The target is a DUF2147 domain-containing protein from Terriglobus.

Target sequence: MKRVFLFFAAAAALCCTAHGQYAPAAPAQTGVLGYWSTDAGSVLHIDRCDGHVCITIVTISKKAPGVTDERNPDASLRSRPICKMAIGTDFALQDPDHAVDGKIYDPESGKTYKAAMTSEGNALHLRGYIGIKMFGRTETWQRTTGQYATCEGTTRR

Starting minibinder sequence: DDDEEDVNEEDKEIIIKMIIKGLKKNPKAFADKLFAALDSGEGNPLKDAKIFLRLLKRARKRDPKLAKEINKIMKRTRKVIARLKKEEAAKKKQ

The two are predicted to dock like this:
Amino acid sequence: MKRVFLFFAAAAALCCTAHGQYAPAAPAQTGVLGYWSTDAGSVLHIDRCDGHVCITIVTISKKAPGVTDERNPDASLRSRPICKMAIGTDFALQDPDHAVDGKIYDPESGKTYKAAMTSEGNALHLRGYIGIKMFGRTETWQRTTGQYATCEGTTRR
Amino acid sequence: DDDEEDVNEEDKEIIIKMIIKGLKKNPKAFADKLFAALDSGEGNPLKDAKIFLRLLKRARKRDPKLAKEINKIMKRTRKVIARLKKEEAAKKKQ
């Protein structure tokens, strides 16, 4: 019996070459809208939604503890993927550089905070706070200007 | 609701711990960040300042060694409350 499986297997191996894991370069944008990178390497899309502004995860950081919402206080939601999750909702756009009175969900803690955003050129200052605005932490995200891995091309455990 | 849903007891407890921790680490930097946030005028700063004053009193009771630093911040908070009340009254009279 002759072995010609190598040609068959080689064709299958060629079909496994990666493609489509990266989006084109993000369009140039100003203000809070657009694509933003965290220090940890996640990419977030901020866009209009239902008369508000929302924040959606479009790339999970390689440093993320997992790929599902395992720490959600609602046990029925814990198996949902973090990728493509709207973690920010209900932001009111005051002007192009300021979105206020929103909520942000942190999958690492399972906790939701009140939130506000301010953009300064290529930097976004996101303030999440507990109770009153005075008690919060500000994260700074950088505008994404190059290619980034998409959620569709990322298959983490 | 009107008064009790603004900040739940769990969040108040977290804030009291944050006050104590922040004052132990760097009291000037902690206070300056808080008052800068309050001075931005976002939300209801008069209501927030009143809530903050009550939480400062609870933090002082929990950690009396911080009383000097907490008393300084309470004095500064009362000045902000007085200013905001004056501004609110002036707007109503126009």

Every structure and effect we discuss comes from a computed prediction of the interface, and none is measured.

## Step 1: Positions 18 and 41

We begin with two substitutions in the binder, M18->S and G41->K. M18, in helix 1, rests against target F135, while G41 sits in a loop with no lasting contact.

The predicted change in binding is an increase, so this becomes our incumbent, the design we build on. The smaller serine still meets F135 and the lysine finds no steady partner, so the contacts leave the gain unexplained.

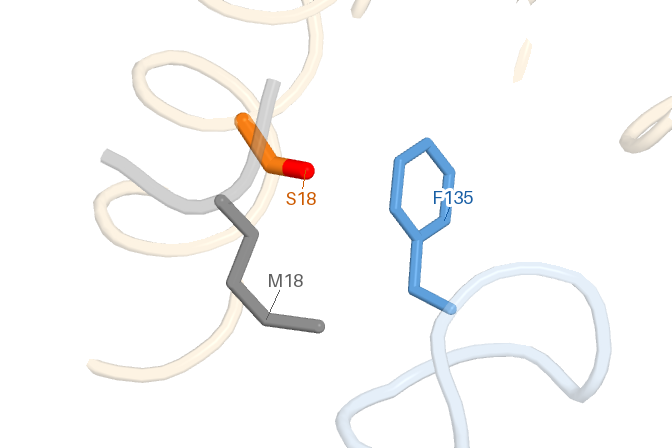
M18->S beside target F135, with the old side chain gray, the new one orange and target residues blue. These views use one predicted model apiece and draw its polar contacts as dashes; the text follows the consensus of the predictions, so the two can differ.

## Step 2: Positions 15 and 48

Next come I15->F in helix 1 and D48->F in helix 3. The isoleucine touches target F135, and the aspartate target I132.

According to the structural model, the pair greatly decreases binding, and the incumbent stays. The variant cannot be placed reliably. Two bulky rings may crowd the interface, but we cannot blame either alone.

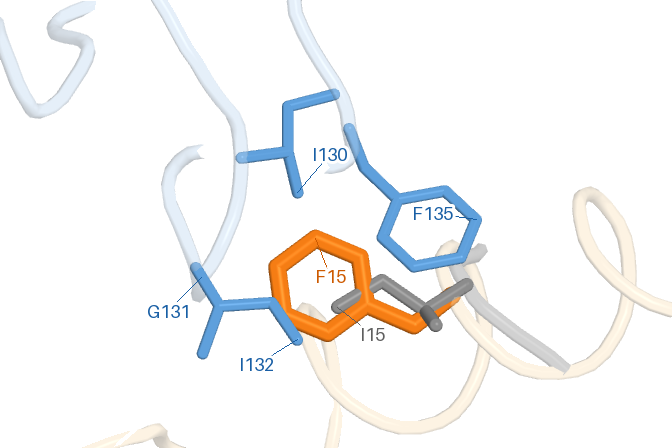
I15->F, laid onto the earlier design's pose, near target I130, I132 and F135.

## Step 3: Position 42

Now consider E42->V. This loop glutamate touches target H98, hydrogen-bonds to target T118, and holds target K133 through a salt bridge and a backbone hydrogen bond.

Predicted affinity goes up, and we keep the valine. It gives up the salt bridge but lies against H98 and T118 and retains the backbone bond. Binder D48 also gains a hydrogen bond to the K133 backbone. This patch seems to prefer a compact, nonpolar side chain, perhaps because a charge is costly to pull out of water.

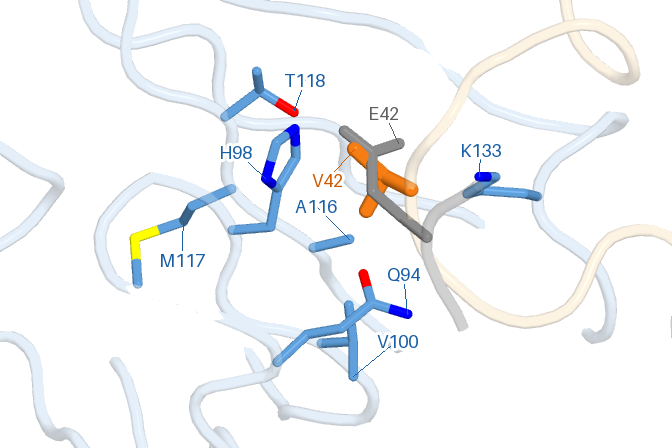
E42->V among target H98, V100, T118 and K133.

## Step 4: Positions 7 and 37

Here we pair V7->E with A37->L. V7, in a loop, touches target G131, while A37, in helix 2, only grazes target R127, K133 and M134.

Once both are made, the modelled interaction is about as strong as before, and neither is kept. The leucine settles against R127 and M134, with a backbone hydrogen bond to K133. Position 7 lets go, and binder F30 loses target F135, so gains and losses may cancel.

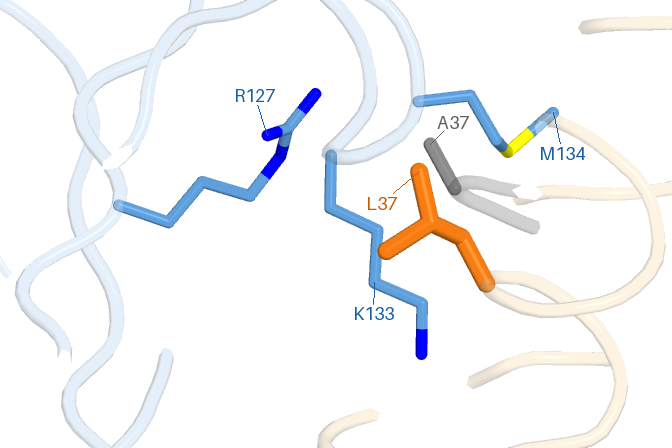
A37->L beside target R127, K133 and M134.

## Step 5: Position 6

D6->Y replaces a loop aspartate that just brushes target K114.

We see essentially no change in predicted binding, so D6 stays. The tyrosine variant makes a backbone hydrogen bond to K114, which probably adds little at an edge where water can offer the same bond.

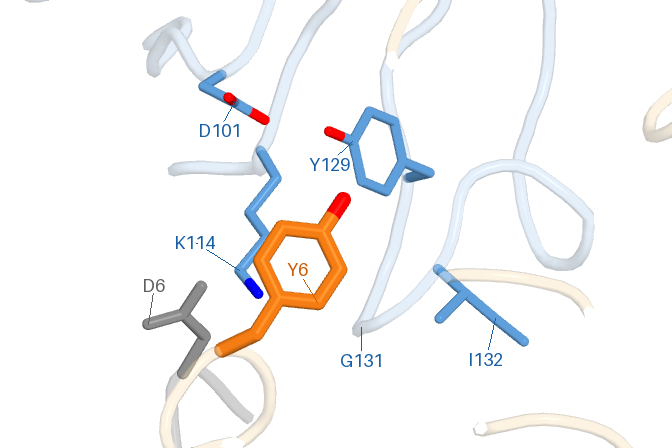
D6->Y near target D101, K114 and Y129.

## Step 6: Positions 11, 34, 42 and 48

Four substitutions arrive together: D11->R, L34->E, V42->F and D48->N. D11 touches target I130, and L34 covers target M134 and F135. V42 meets target H98 and T118, D48 meets target I132, and both hydrogen-bond to target K133.

The model predicts much weaker binding, and we discard the set. With no dependable arrangement to inspect, we can only speculate: phenylalanine may be too large for the valine's site, or the altered charges may be unfavorable.

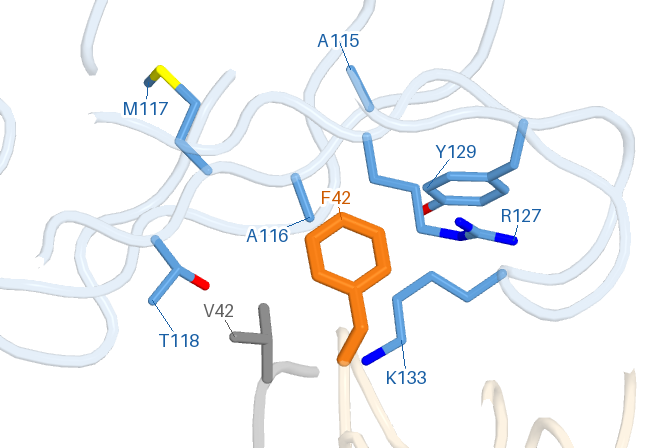
V42->F, laid onto the earlier design's pose, near target A116, T118, R127 and K133.

## Step 7: Positions 11 and 52

Take D11->W with F52->M. D11, in helix 1, lies against target I130, and F52, in helix 3, spans target I132, M134 and F135.

Computed affinity drops sharply, and the incumbent stands. Tryptophan keeps the I130 contact, but methionine misses M134. Binder L34 also loses F135, and binder L38 loses M134. The broad ring at 52 may organize this hydrophobic cluster, although the tryptophan could share the blame.

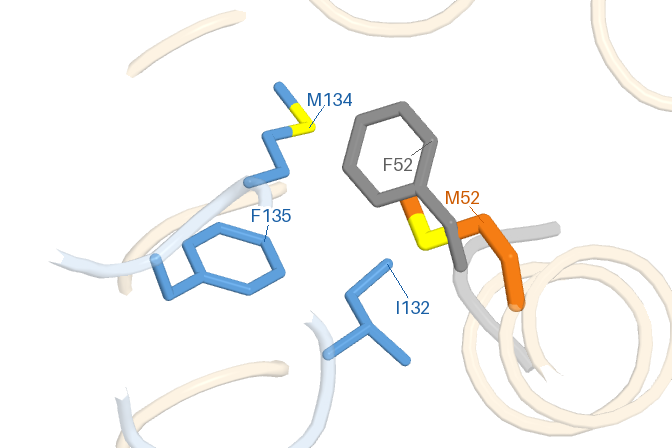
F52->M beside target I132, M134 and F135.

## Step 8: Positions 18 and 43

Now we try S18->F and G43->Y. The serine touches target F135, and the loop glycine skims target Q94, V100 and K133.

With these in place, the predicted interaction is badly undermined, so we keep neither. The new rings reach F135 and K133 respectively, but the binder shifts: its F30 loses F135, and its F52 loses target I132. Making room for the added bulk plausibly disturbs the existing fit.

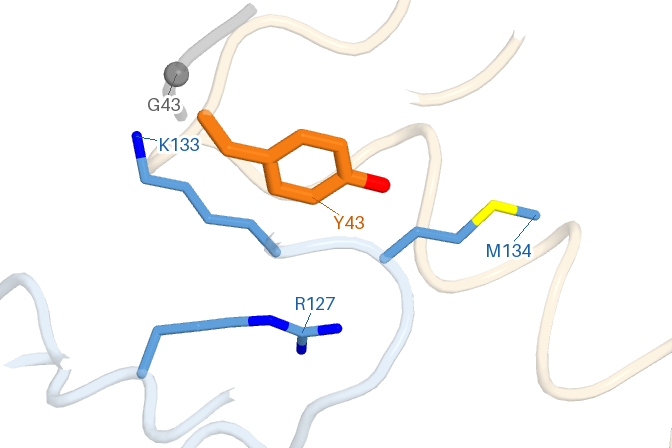
G43->Y near target R127, K133 and M134, with the old binder laid onto the new pose.

## Step 9: Positions 34, 37, 42 and 45

This step combines L34->M, A37->K, V42->D and P45->S. L34 covers target M134 and F135, and A37 grazes target R127, K133 and M134. V42 engages target H98, T118 and K133, while P45, in helix 3, has no steady partner.

The predicted change is a large decrease in binding, and the incumbent remains. Yet the lysine hydrogen-bonds to the target backbone at M134 and G136, and the aspartate forms a salt bridge with R127. Those bonds may not repay the lost packing against H98 and T118, though no substitution is isolated here.

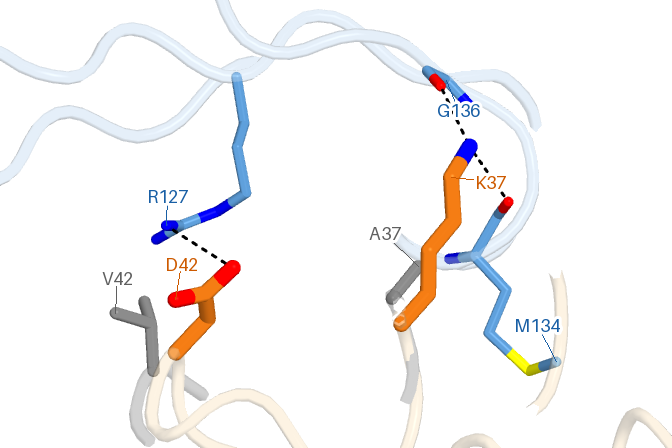
V42->D and A37->K near target R127, M134 and G136, with the old binder laid onto the new pose.

## Step 10: Positions 34 and 37

In helix 2 we make L34->K and A37->L. Again, L34 lies over target M134 and F135, and A37 only just reaches target R127, K133 and M134.

According to the model, binding increases, and both join the incumbent. K34 keeps both contacts and hydrogen-bonds to the M134 backbone, while L37 rests on R127 and M134. Lysine's long hydrocarbon stem can probably stand in for leucine, and L37 offers more surface than alanine, but we cannot divide the credit.

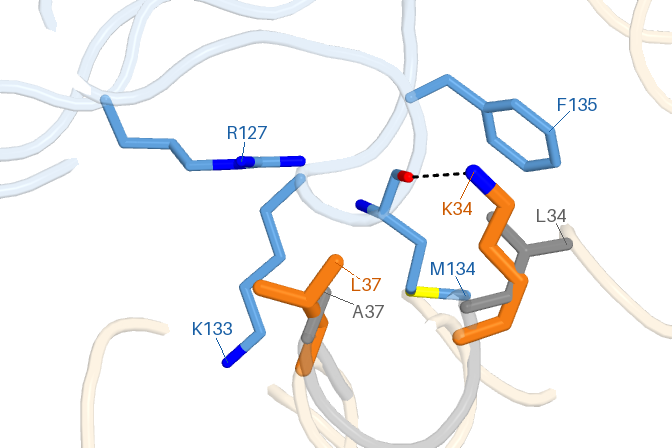
L34->K and A37->L beside target R127, K133, M134 and F135.

## Step 11: Positions 6, 37, 48 and 52

Next are D6->N, L37->F, D48->N and F52->M. D6 now forms a salt bridge with target K114, and L37 touches target R127 and M134. D48 meets target I132, and F52 spans target I132, M134 and F135.

Predicted affinity falls steeply, and none is kept. No trustworthy placement emerges, so contacts cannot tell us why. F52->M and D48->N have each appeared in an earlier large loss, which makes them suspects.

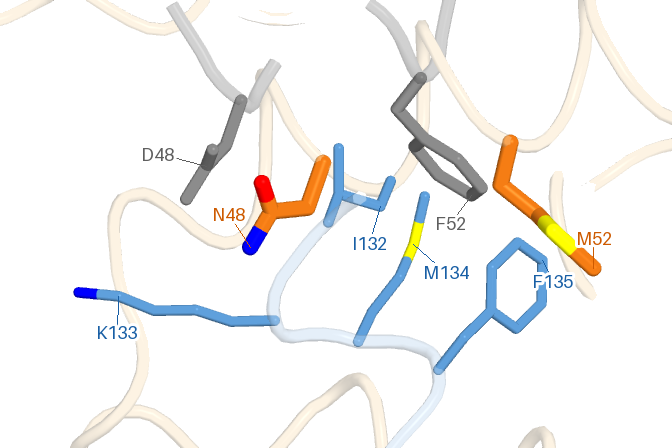
F52->M and D48->N near target I132, K133, M134 and F135.

## Step 12: Positions 40 and 43

S40->Y and G43->N both fall in the loop after helix 2. S40 brushes target K133, and G43 now makes a backbone hydrogen bond to target Q94.

Once they are made, the modelled interaction is greatly weakened, and the incumbent holds. The tyrosine finds no steady partner. The asparagine touches target V100 and hydrogen-bonds to K133, but the Q94 bond disappears, as does binder V42's backbone bond to K133. The loop may need a shape that glycine adopts most easily.

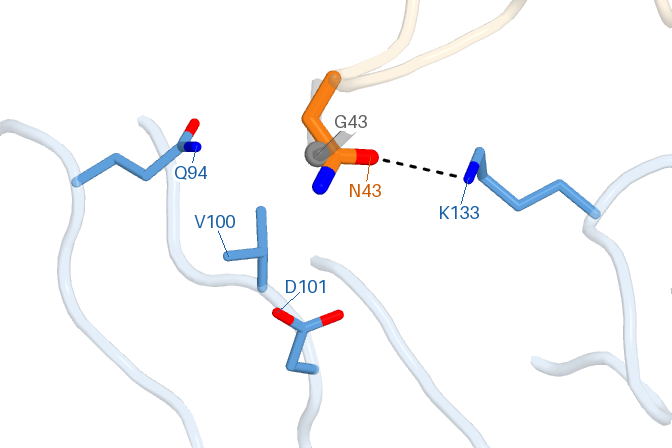
G43->N among target Q94, V100, D101 and K133.

## Step 13: Position 7

Now we see V7->E alone, replacing the valine that touches target G131.

The computed change in binding is negligible, and the incumbent is unchanged. The glutamate makes no lasting contact, while binder I15 picks up target I130. The G131 contact appears dispensable, which suggests that A37->L also did little by itself in step 4.

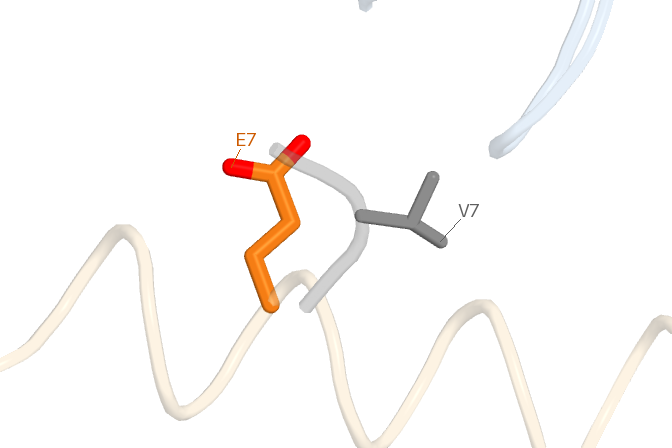
V7->E, with the old binder laid onto the new pose and no target residue close enough to draw.

## Step 14: Positions 18, 34, 37 and 42

S18->M, L37->A and V42->E restore starting residues, and K34->M accompanies them. S18 touches target F135, and K34 engages target M134 and F135. L37 rests on target R127 and M134, and V42 meets target H98 and K133.

The model has binding decreasing heavily, so we drop all four. Position 34 loses its hydrogen bond, 37 loses R127, 42 loses H98, and binder G43 releases target Q94. Given step 3, the returning glutamate probably accounts for some of the loss.

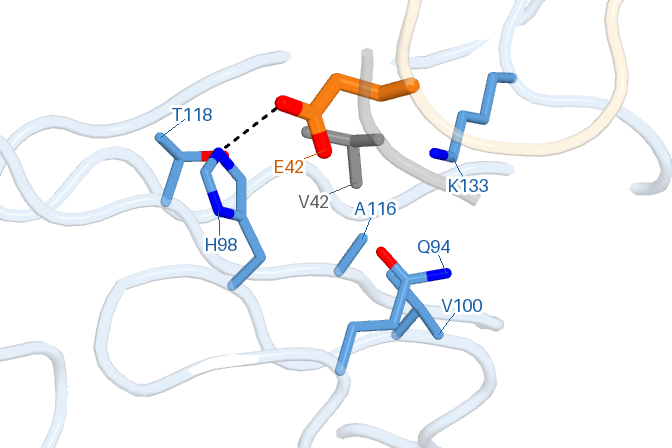
V42->E among target Q94, H98, T118 and K133.

## Step 15: Positions 7, 18, 31 and 39

Here we combine V7->E, S18->M, A31->T and D39->E. V7 touches target G131 and S18 target F135. Neither A31, in a loop, nor D39, in helix 2, has a steady contact.

Predicted affinity rises, and all four carry forward. Of these, only M18 steadily touches the target, at F135. Elsewhere, binder I15 gains target I130, binder F30 gains target M134, and binder D48 forms a salt bridge with target K133. Binder K34 loses F135 and its hydrogen bond, so that bond seems optional. A subtle resettling may explain the gain, but we cannot assign it to one substitution.

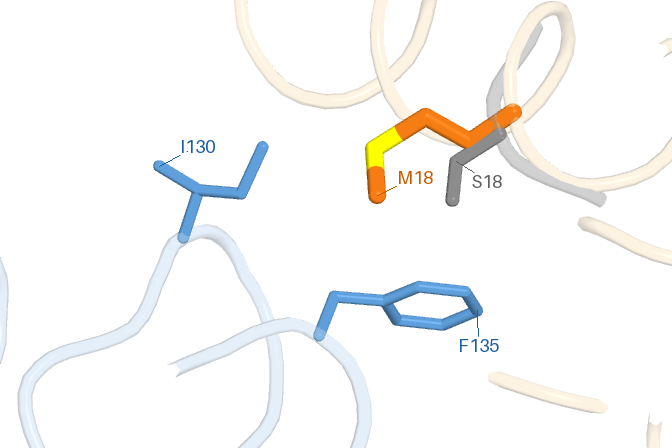
S18->M beside target I130 and F135.

## Step 16: Positions 14 and 34

Consider I14->Y and K34->S. The isoleucine, in helix 1, lies against target I130, and the lysine against target M134.

With both made, the predicted interaction is roughly preserved, and we stay with the incumbent. Each new residue keeps its predecessor's partner, and binder E7 gains a salt bridge with target K114. Both positions seem to tolerate a change in size, unless opposing effects cancel.

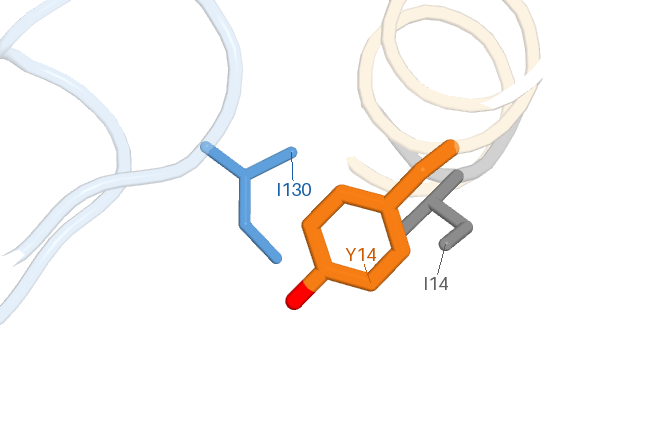
I14->Y beside target I130.

## Step 17: Positions 11 and 43

We turn to D11->E and G43->L. D11 touches target I130, and G43 makes its backbone hydrogen bond to target Q94.

The predicted effect is a large decrease in binding, and neither is kept. The glutamate still meets I130, but the leucine trades the Q94 bond for contact with target V100. Binder V42 and D48 lose their bonds to target K133, and binder I14 loses I130. A side chain at 43 may again distort the loop, though the glutamate could contribute.

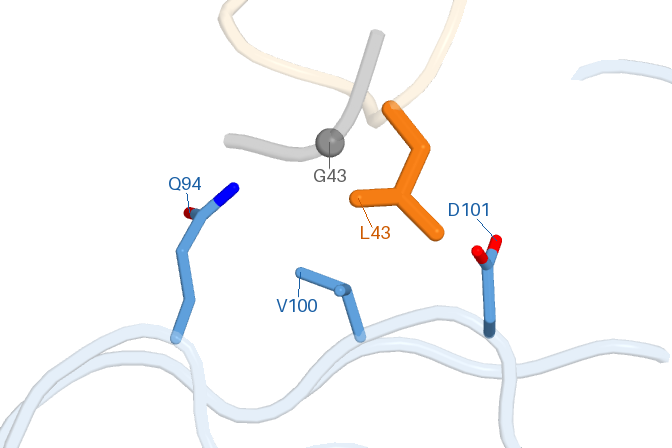
G43->L near target Q94, V100 and D101.

## What this target wants

The best design overall comes from step 15 and is predicted to bind far better than the start. It carries V7->E, A31->T, L34->K, A37->L, D39->E, G41->K and E42->V, with position 18 back at methionine.

Final sequence: DDDEEDENEEDKEIIIKMIIKGLKKNPKAFTDKKFALLESKVGNPLKDAKIFLRLLKRARKRDPKLAKEINKIMKRTRKVIARLKKEEAAKKKQ

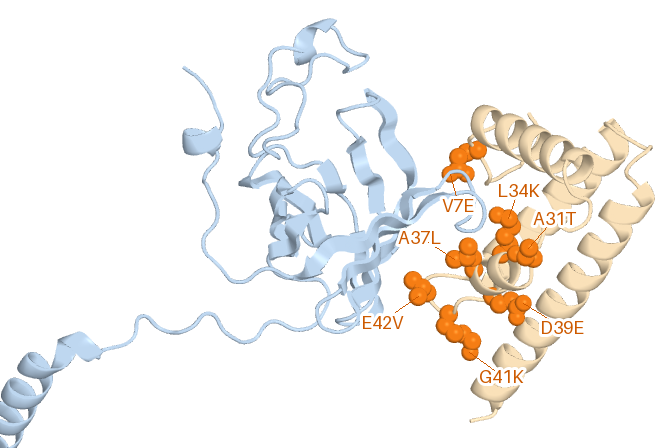
The whole final complex, with the target pale blue, the binder pale orange and side chains that differ from the start as orange spheres.

The predictions favor a largely hydrophobic cradle around the target loop from I130 to F135. Binder D11, I14 and I15 meet target I130, while binder I15, M18, I19 and F30 surround target F135. Binder F30, K34, L37 and L38 cover target M134. Binder I51 meets target I132, and the aromatic ring of binder F52 spans I132, M134 and F135.

They also favor a compact, nonpolar valine at binder position 42, against target H98, the only gain we can trace to a single substitution. Around it, they favor glycine at 43, backbone hydrogen bonds to target Q94 and K133, and aspartate at 48 to pair with K133. Binder positions 6, 7, 14, 18 and 34 allow some variety.

The predictions argue against acidic or bulky residues at 42, side chains at 43, replacing D11, D48 or F52, and phenylalanine at 15 or 18. Most of those warnings come from combined substitutions, so treat each as a likely risk whose individual effect remains untested.